Reading a nanobody interface, side chain by side chain

A phenylalanine on a helix sits amid the binding site on our target, a bacterial 6-O-methylguanine DNA methyltransferase DNA binding domain protein. The binder is a nanobody. All structures and binding changes here are computational predictions, not experimental observations.

Target sequence: MKNKKDNIFEEIYKIVKKIPCGKVATYGQIAIMIGNPRLSRVVGYAMSSCPYKDVPCHRVVNRFGELAKTFGENGSEEQKIRLENEEVYVEESGCVDLKEYIWNGK

Starting nanobody, our first lead: QLQLVESGGGLVQPGGSLRLSCEASGFTISGAPFYWYRQAPGKQRELVAFIFPDSLTVYADSVKGRFTISRDNAKNTVYLQMNSLRPEDTAIYYCVTMARLGGKWGNYWGKGTPVTVSS

The two are predicted to dock like this:
């Protein structure tokens, strides 16, 4: 049996690759897009364990726009730097304004 | 090398129960997530249950309250307890993980164990 099969992590990463530079998505939004809104925690796990450099996992935030505490080696600071390099403003609260930056899923 | 072997499938009447086992070899399961997919003939694979390394669990709506995923790290085994079985639960059930071995990430699937729920 081949090891190469679609799995839930690969489905998540394919969607995350579609998030445009300068936009963000929520864990719940991605869970809905993979067809199971109950999987937002699995999406979060996939972001923190992502082995691929070409998947923009830093563009995923929670439903409040909060950055992940466990992103990369430096947590939310690393995620903040990557978002700001893409001209996504991170407020002093540690949140991204979803009204401004949320991806429309297209 | 990592291998996953499912067992415990079979033929059962509606309302019955089965316990699936997924025994891992060549790999210690304690730090890895595990999940069960199922696939009925002519249908796409469906995620059924997911267990995190810290043993938190997530279920598909179609099985929540009826199925329980668990792990026993000492036996290097993951389980799926399936209660109140229905004909629509008929499928081949696959144990799956995504793990890093030898510095590379890989998708590891068992060969599957068939479950048939029929009157």
């Amino acid at each position: 049996m081949k090891n190469k099969k679609d799995n839930i992590f690969e489905e998540i990463y394919k969607i995350v690759k579609k998030i445009p530079c300068g936009k963000v998505a929520t864990y719940g939004q991605i869970a809905i897009m993979i067809g199971n809104p109950r999987l937002s925690r699995v999406v979060g796990y996939a972001m923190s364990s992502c082995p691929y450099k070409d998947v923009p996992c830093h563009r995923v935030v929670n439903r409040f726009g909060e950055l992940a505490k466990t992103f990369g080696e430096n947590g939310s600071e690393e995620q903040k730097i990557r978002l700001e390099n893409e001209e996504v403003y991170v407020e002093e609260s540690g949140c991204v304004d979803l009204k401004e930056y949320i991806w429309n899923g297209k | 090398q990592l291998q996953l072997v499912e067992s415990g499938g079979g033929l059962v009447q509606p309302g019955g129960s089965l316990r699936l086992s997924c025994e891992a070899s060549g790999f210690t399961i304690s730090g890895a997530p595990f999940y069960w997919y199922r696939q009925a003939p002519g249908k796409q694979r469906e995620l059924v249950a997911f267990i995190f390394p810290d043993s938190l669990t997530v279920y598909a709506d179609s099985v929540k309250g009826r199925f329980t995923i668990s792990r026993d790290n000492a036996k290097n085994t993951v389980y799926l307890q399936m209660n109140s079985l229905r004909p629509e639960d008929t499928a081949i059930y696959y144990c799956v993980t995504m793990a890093r071995l030898g510095g590379k990430w890989g998708n590891y699937w068992g060969k599957g164990t068939p479950v048939t729920v029929s009157s």

Numbering runs sequentially along each chain rather than following an antibody scheme.

What happens to binding if we go with F52Y? It is predicted to get much weaker. In CDR2, F52 rests against target R41, V42 and Y45, whereas the tyrosine candidate has no reliable pose. The added hydroxyl may be hard to accommodate there.

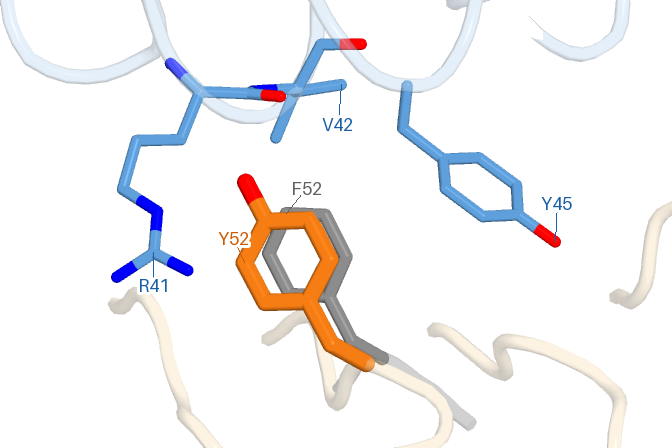
F52Y is shown with target R41, V42 and Y45, with the old side chain gray, the new one orange and target residues blue. In every panel, a dashed line is a polar contact in that particular model; the text counts only contacts that most of the models share.

Does F52D strengthen the binder's hold on the target? No, predicted binding falls sharply, and the binder cannot be placed with confidence. Aspartate could in principle pair with target R41, but probably cannot replace the ring's packing.

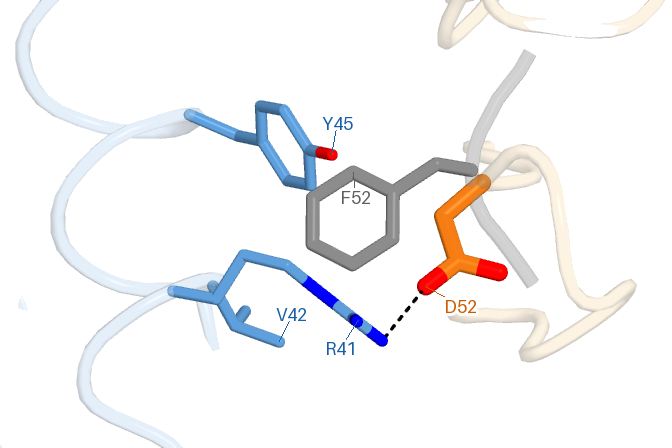
F52D is shown with target R41, V42 and Y45.

Is the F50D candidate a stronger or weaker binder than the current lead? Far weaker, by prediction. F50, also in CDR2, lies against target F9 and V42. No dependable pose emerges with aspartate, plausibly because burying a charge against those nonpolar residues is costly.

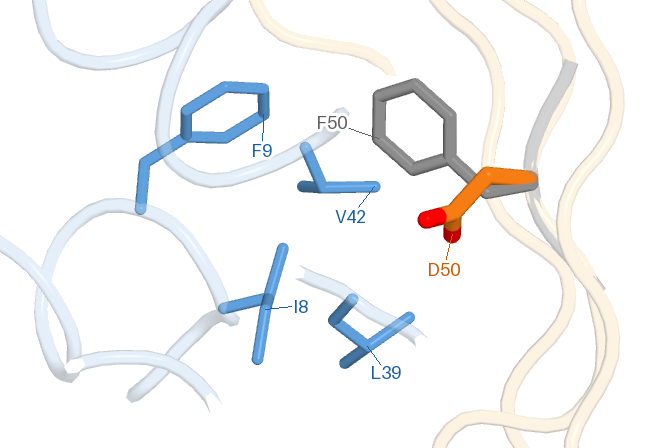
F50D is overlaid on the lead's pose beside target I8, F9, L39 and V42.

What happens to binding with L101G? It is predicted to improve, and this candidate becomes the current lead. Neither residue at this CDR3 position makes lasting target contact. Elsewhere, binder M98 gains packing on target N7, and binder W105 meets target F9 and hydrogen-bonds to Y13, while binder Y37 and N107 lose hydrogen bonds. Glycine's flexibility may let the loop settle differently.

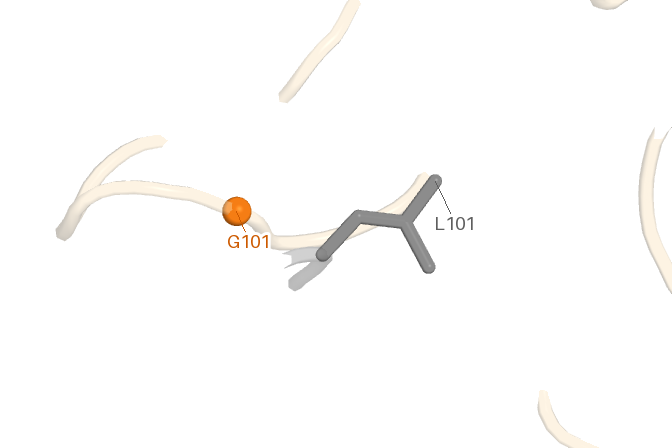
L101G is shown with no target residue close enough to draw.

Does N107V strengthen the hold? No, modelled binding weakens. Valine at this CDR3 position still touches target N7, but loses asparagine's hydrogen bond to the target K5 backbone. The bond from binder W105 to target Y13 also goes, and new packing elsewhere apparently fails to compensate.

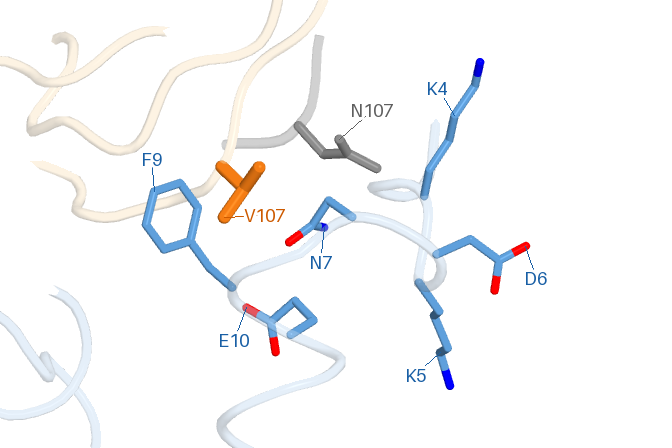
N107V is shown with target residues including K5, N7 and E10.

Is S55G stronger or weaker than the current lead? Neither: it is predicted to be about on par and is not kept. Serine and glycine alike lack steady target contact at this CDR2 position.

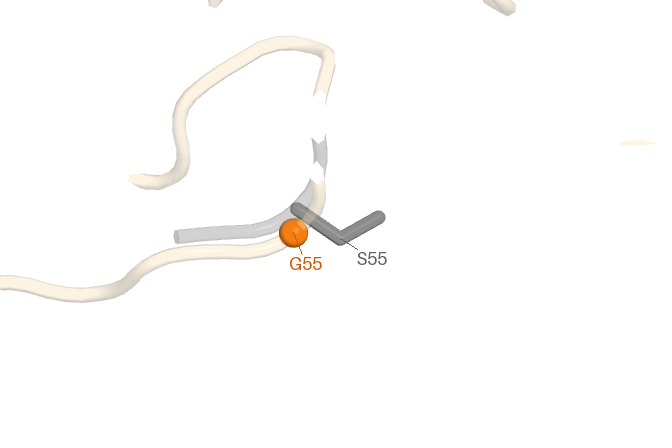
S55G is shown with no target residue in drawing range.

What happens if we go with F52I+L56R? Predicted binding drops steeply, leaving no trustworthy pose. Isoleucine removes the ring against target R41, V42 and Y45, while arginine puts a positive charge where CDR2's L56 grazed that same R41. Either substitution could be responsible.

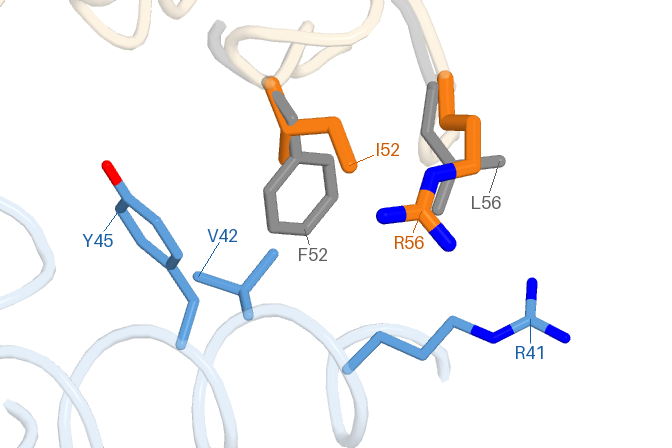
F52I+L56R is overlaid on the lead's pose beside target R41, V42 and Y45.

Does N107F tighten the hold? No, computed binding stays roughly where it was, and the lead stands. The pose shifts and the ring lies against target N7, F9 and E10. This broader packing may offset the lost hydrogen bonds to target K5 and Y13 in a way valine cannot.

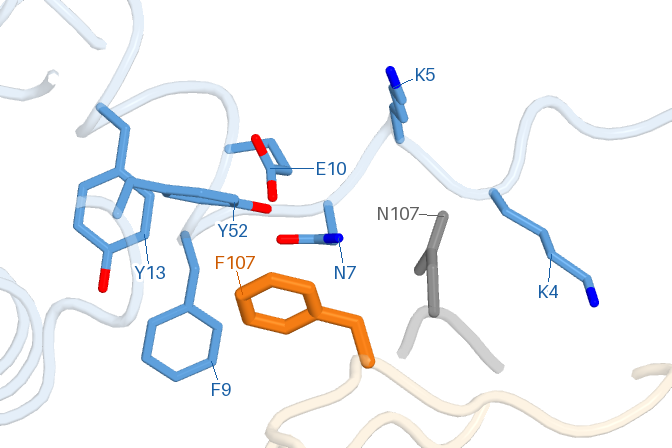
N107F is shown with target residues including N7, F9 and E10.

Is R100W stronger or weaker than the current lead? Weaker, the prediction says. In CDR3, arginine only brushes target S49 and P51, while tryptophan packs against P51 and Y52. These contacts do not explain the loss.

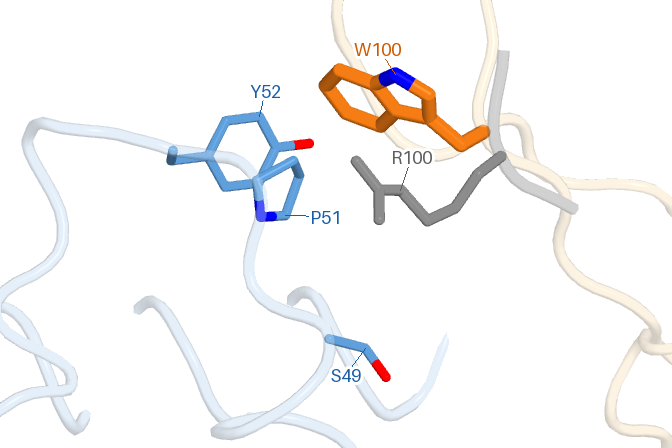
R100W is shown with target S49, P51 and Y52.

What does N107W do to binding? It is predicted to weaken it greatly, with no convincing pose. Since phenylalanine is tolerated, the larger double ring may exceed the room where asparagine meets target K5 and N7.

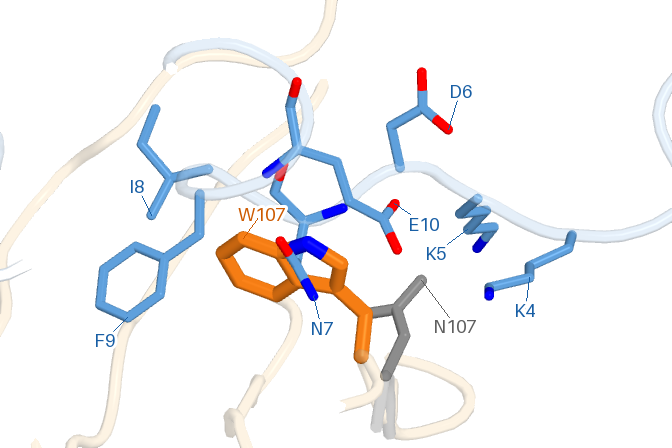
N107W is overlaid on the lead's pose beside target K4 through E10.

Does L56E+K104R strengthen the hold? Yes, predicted binding improves, and both substitutions join the lead. Where leucine only skimmed target R41, glutamate forms a salt bridge, and the binder's T57 backbone adds a hydrogen bond to the same arginine. In CDR3, R104 rests on target Y52 as lysine did. The charge pairing is an appealing explanation, but neither substitution is tested alone.

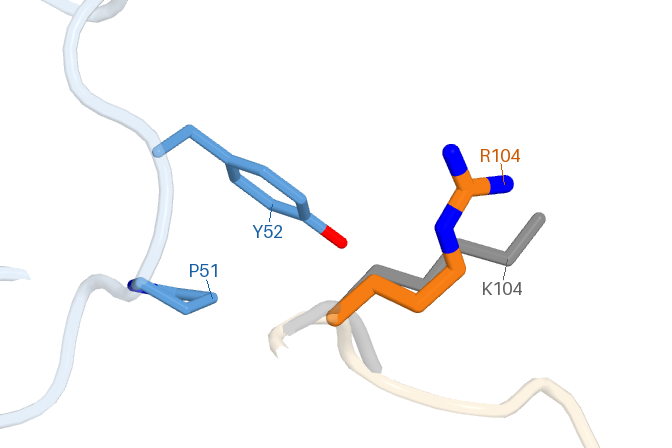
K104R is shown with target P51 and Y52.

Is M98R+W105F stronger or weaker than the current lead? It is computed to be weaker. In CDR3, arginine keeps methionine's contact with target F9, loses N7 and adds hydrogen bonds to Y13 and S49. Binder W105 spans target F9, Y13, S49, P51 and Y52, hydrogen-bonding to both tyrosines, whereas phenylalanine reaches only P51. That shrunken footprint may outweigh the new bonds, though the two effects cannot be separated.

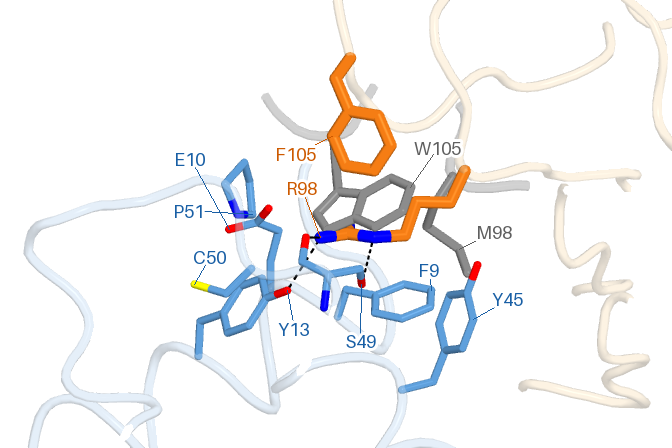
M98R+W105F is shown with target residues including F9, Y13, S49 and P51.

What happens if we go with M98K+G106S? Modelled binding gets weaker. Lysine keeps target F9 but trades N7 for S49, and serine loses glycine's faint touch on N7. The salt bridge from binder R45 to target E11 also disappears. A positive charge beside target F9 may be unfavorable, but both candidates that put one there carry a second substitution.

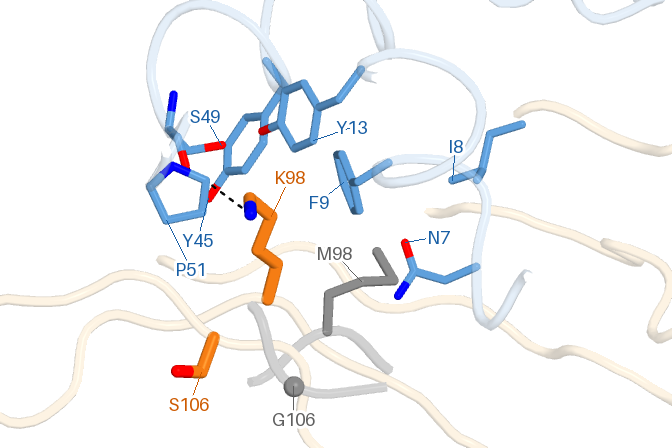
M98K+G106S is shown with target residues including N7, F9 and S49.

Does Y35F strengthen the hold? No, binding is expected to weaken. This CDR1 tyrosine touches target I8 and hydrogen-bonds to its backbone, while phenylalanine offers only packing, on I8 and F9. Binder Y37 picks up a bond to that backbone, but other contacts slip, suggesting the hydroxyl helps seat the binder.

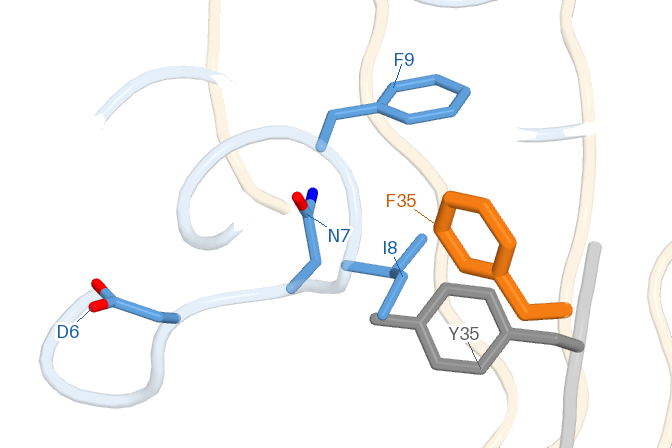
Y35F is shown with target D6, N7, I8 and F9.

Is A99I stronger or weaker than the current lead? Stronger, by prediction, so it is carried forward. Neither side chain at this CDR3 position steadily touches the target, and binder T57 loses its bond to target R41. The contacts leave the gain unexplained, though isoleucine might steady the loop.

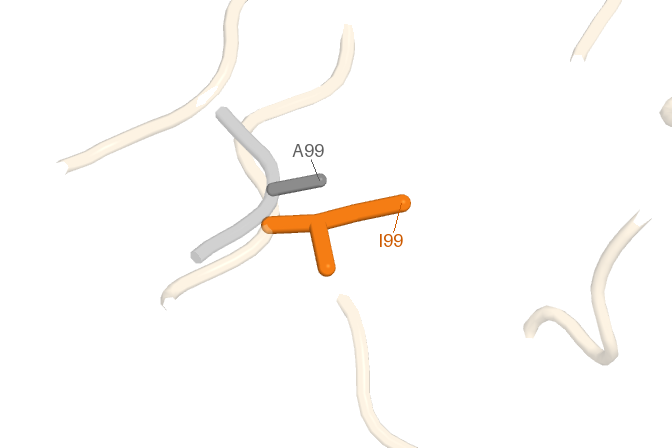
A99I is shown with no target residue near enough to draw.

What happens to binding with F50W+F52E? It is predicted to get far weaker, and no reliable pose remains. The two phenylalanines together cover target F9, R41, V42 and Y45. Enlarging one may crowd this patch and charging the other may spoil its packing, but their shares are unknown.

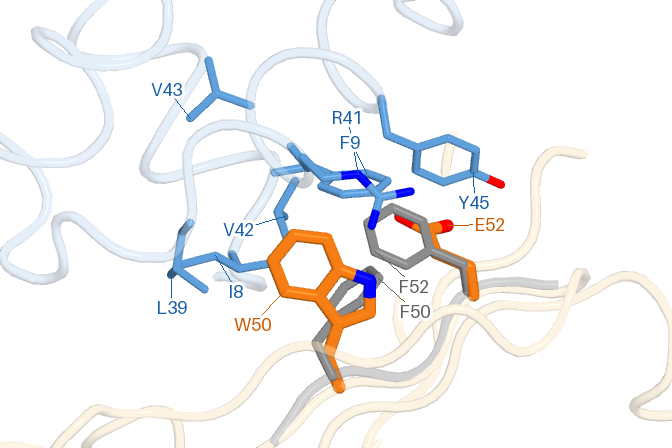
F50W+F52E is overlaid on the lead's pose with target residues including F9, R41, V42 and Y45.

The best design overall carries L56E+A99I+L101G+K104R. Its predicted binding is far better than the start's, with moderate confidence in the modelled interface.

Final sequence: QLQLVESGGGLVQPGGSLRLSCEASGFTISGAPFYWYRQAPGKQRELVAFIFPDSETVYADSVKGRFTISRDNAKNTVYLQMNSLRPEDTAIYYCVTMIRGGGRWGNYWGKGTPVTVSS

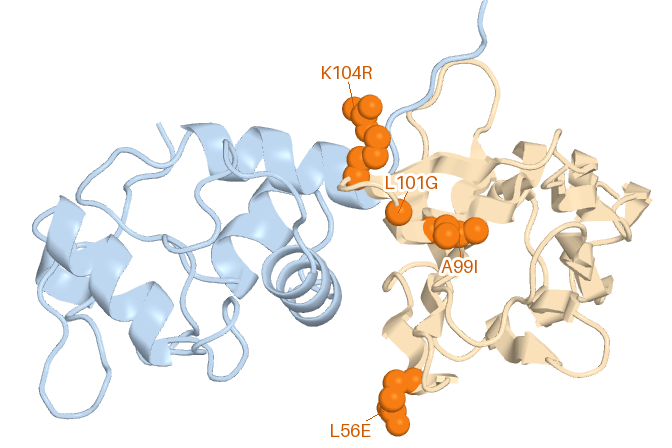
The final complex shows the target in pale blue, the binder in pale orange and side chains that differ from the start as orange spheres.

What does this target want from a binder? The predictions favor phenylalanines at binder positions 50 and 52, against the helical patch around target F9, V42 and Y45, and a tyrosine at 35 to hydrogen-bond to the target I8 backbone. On the evidence of paired substitutions, they also favor methionine at 98 and a broad tryptophan at 105. Around this core, the preferred design matches charges: binder E56, D61 and R45 meet target R41, R38 and E11, respectively. In CDR3, R104 lies on target Y52, while isoleucine at 99 and glycine at 101 are favored without steady contact.

Binder position 107 accepts asparagine or phenylalanine, but the predictions argue against valine or tryptophan there. They also discourage aspartate at 50 or 52, tyrosine at 52, tryptophan at 100 and, less certainly, a positive charge at 98.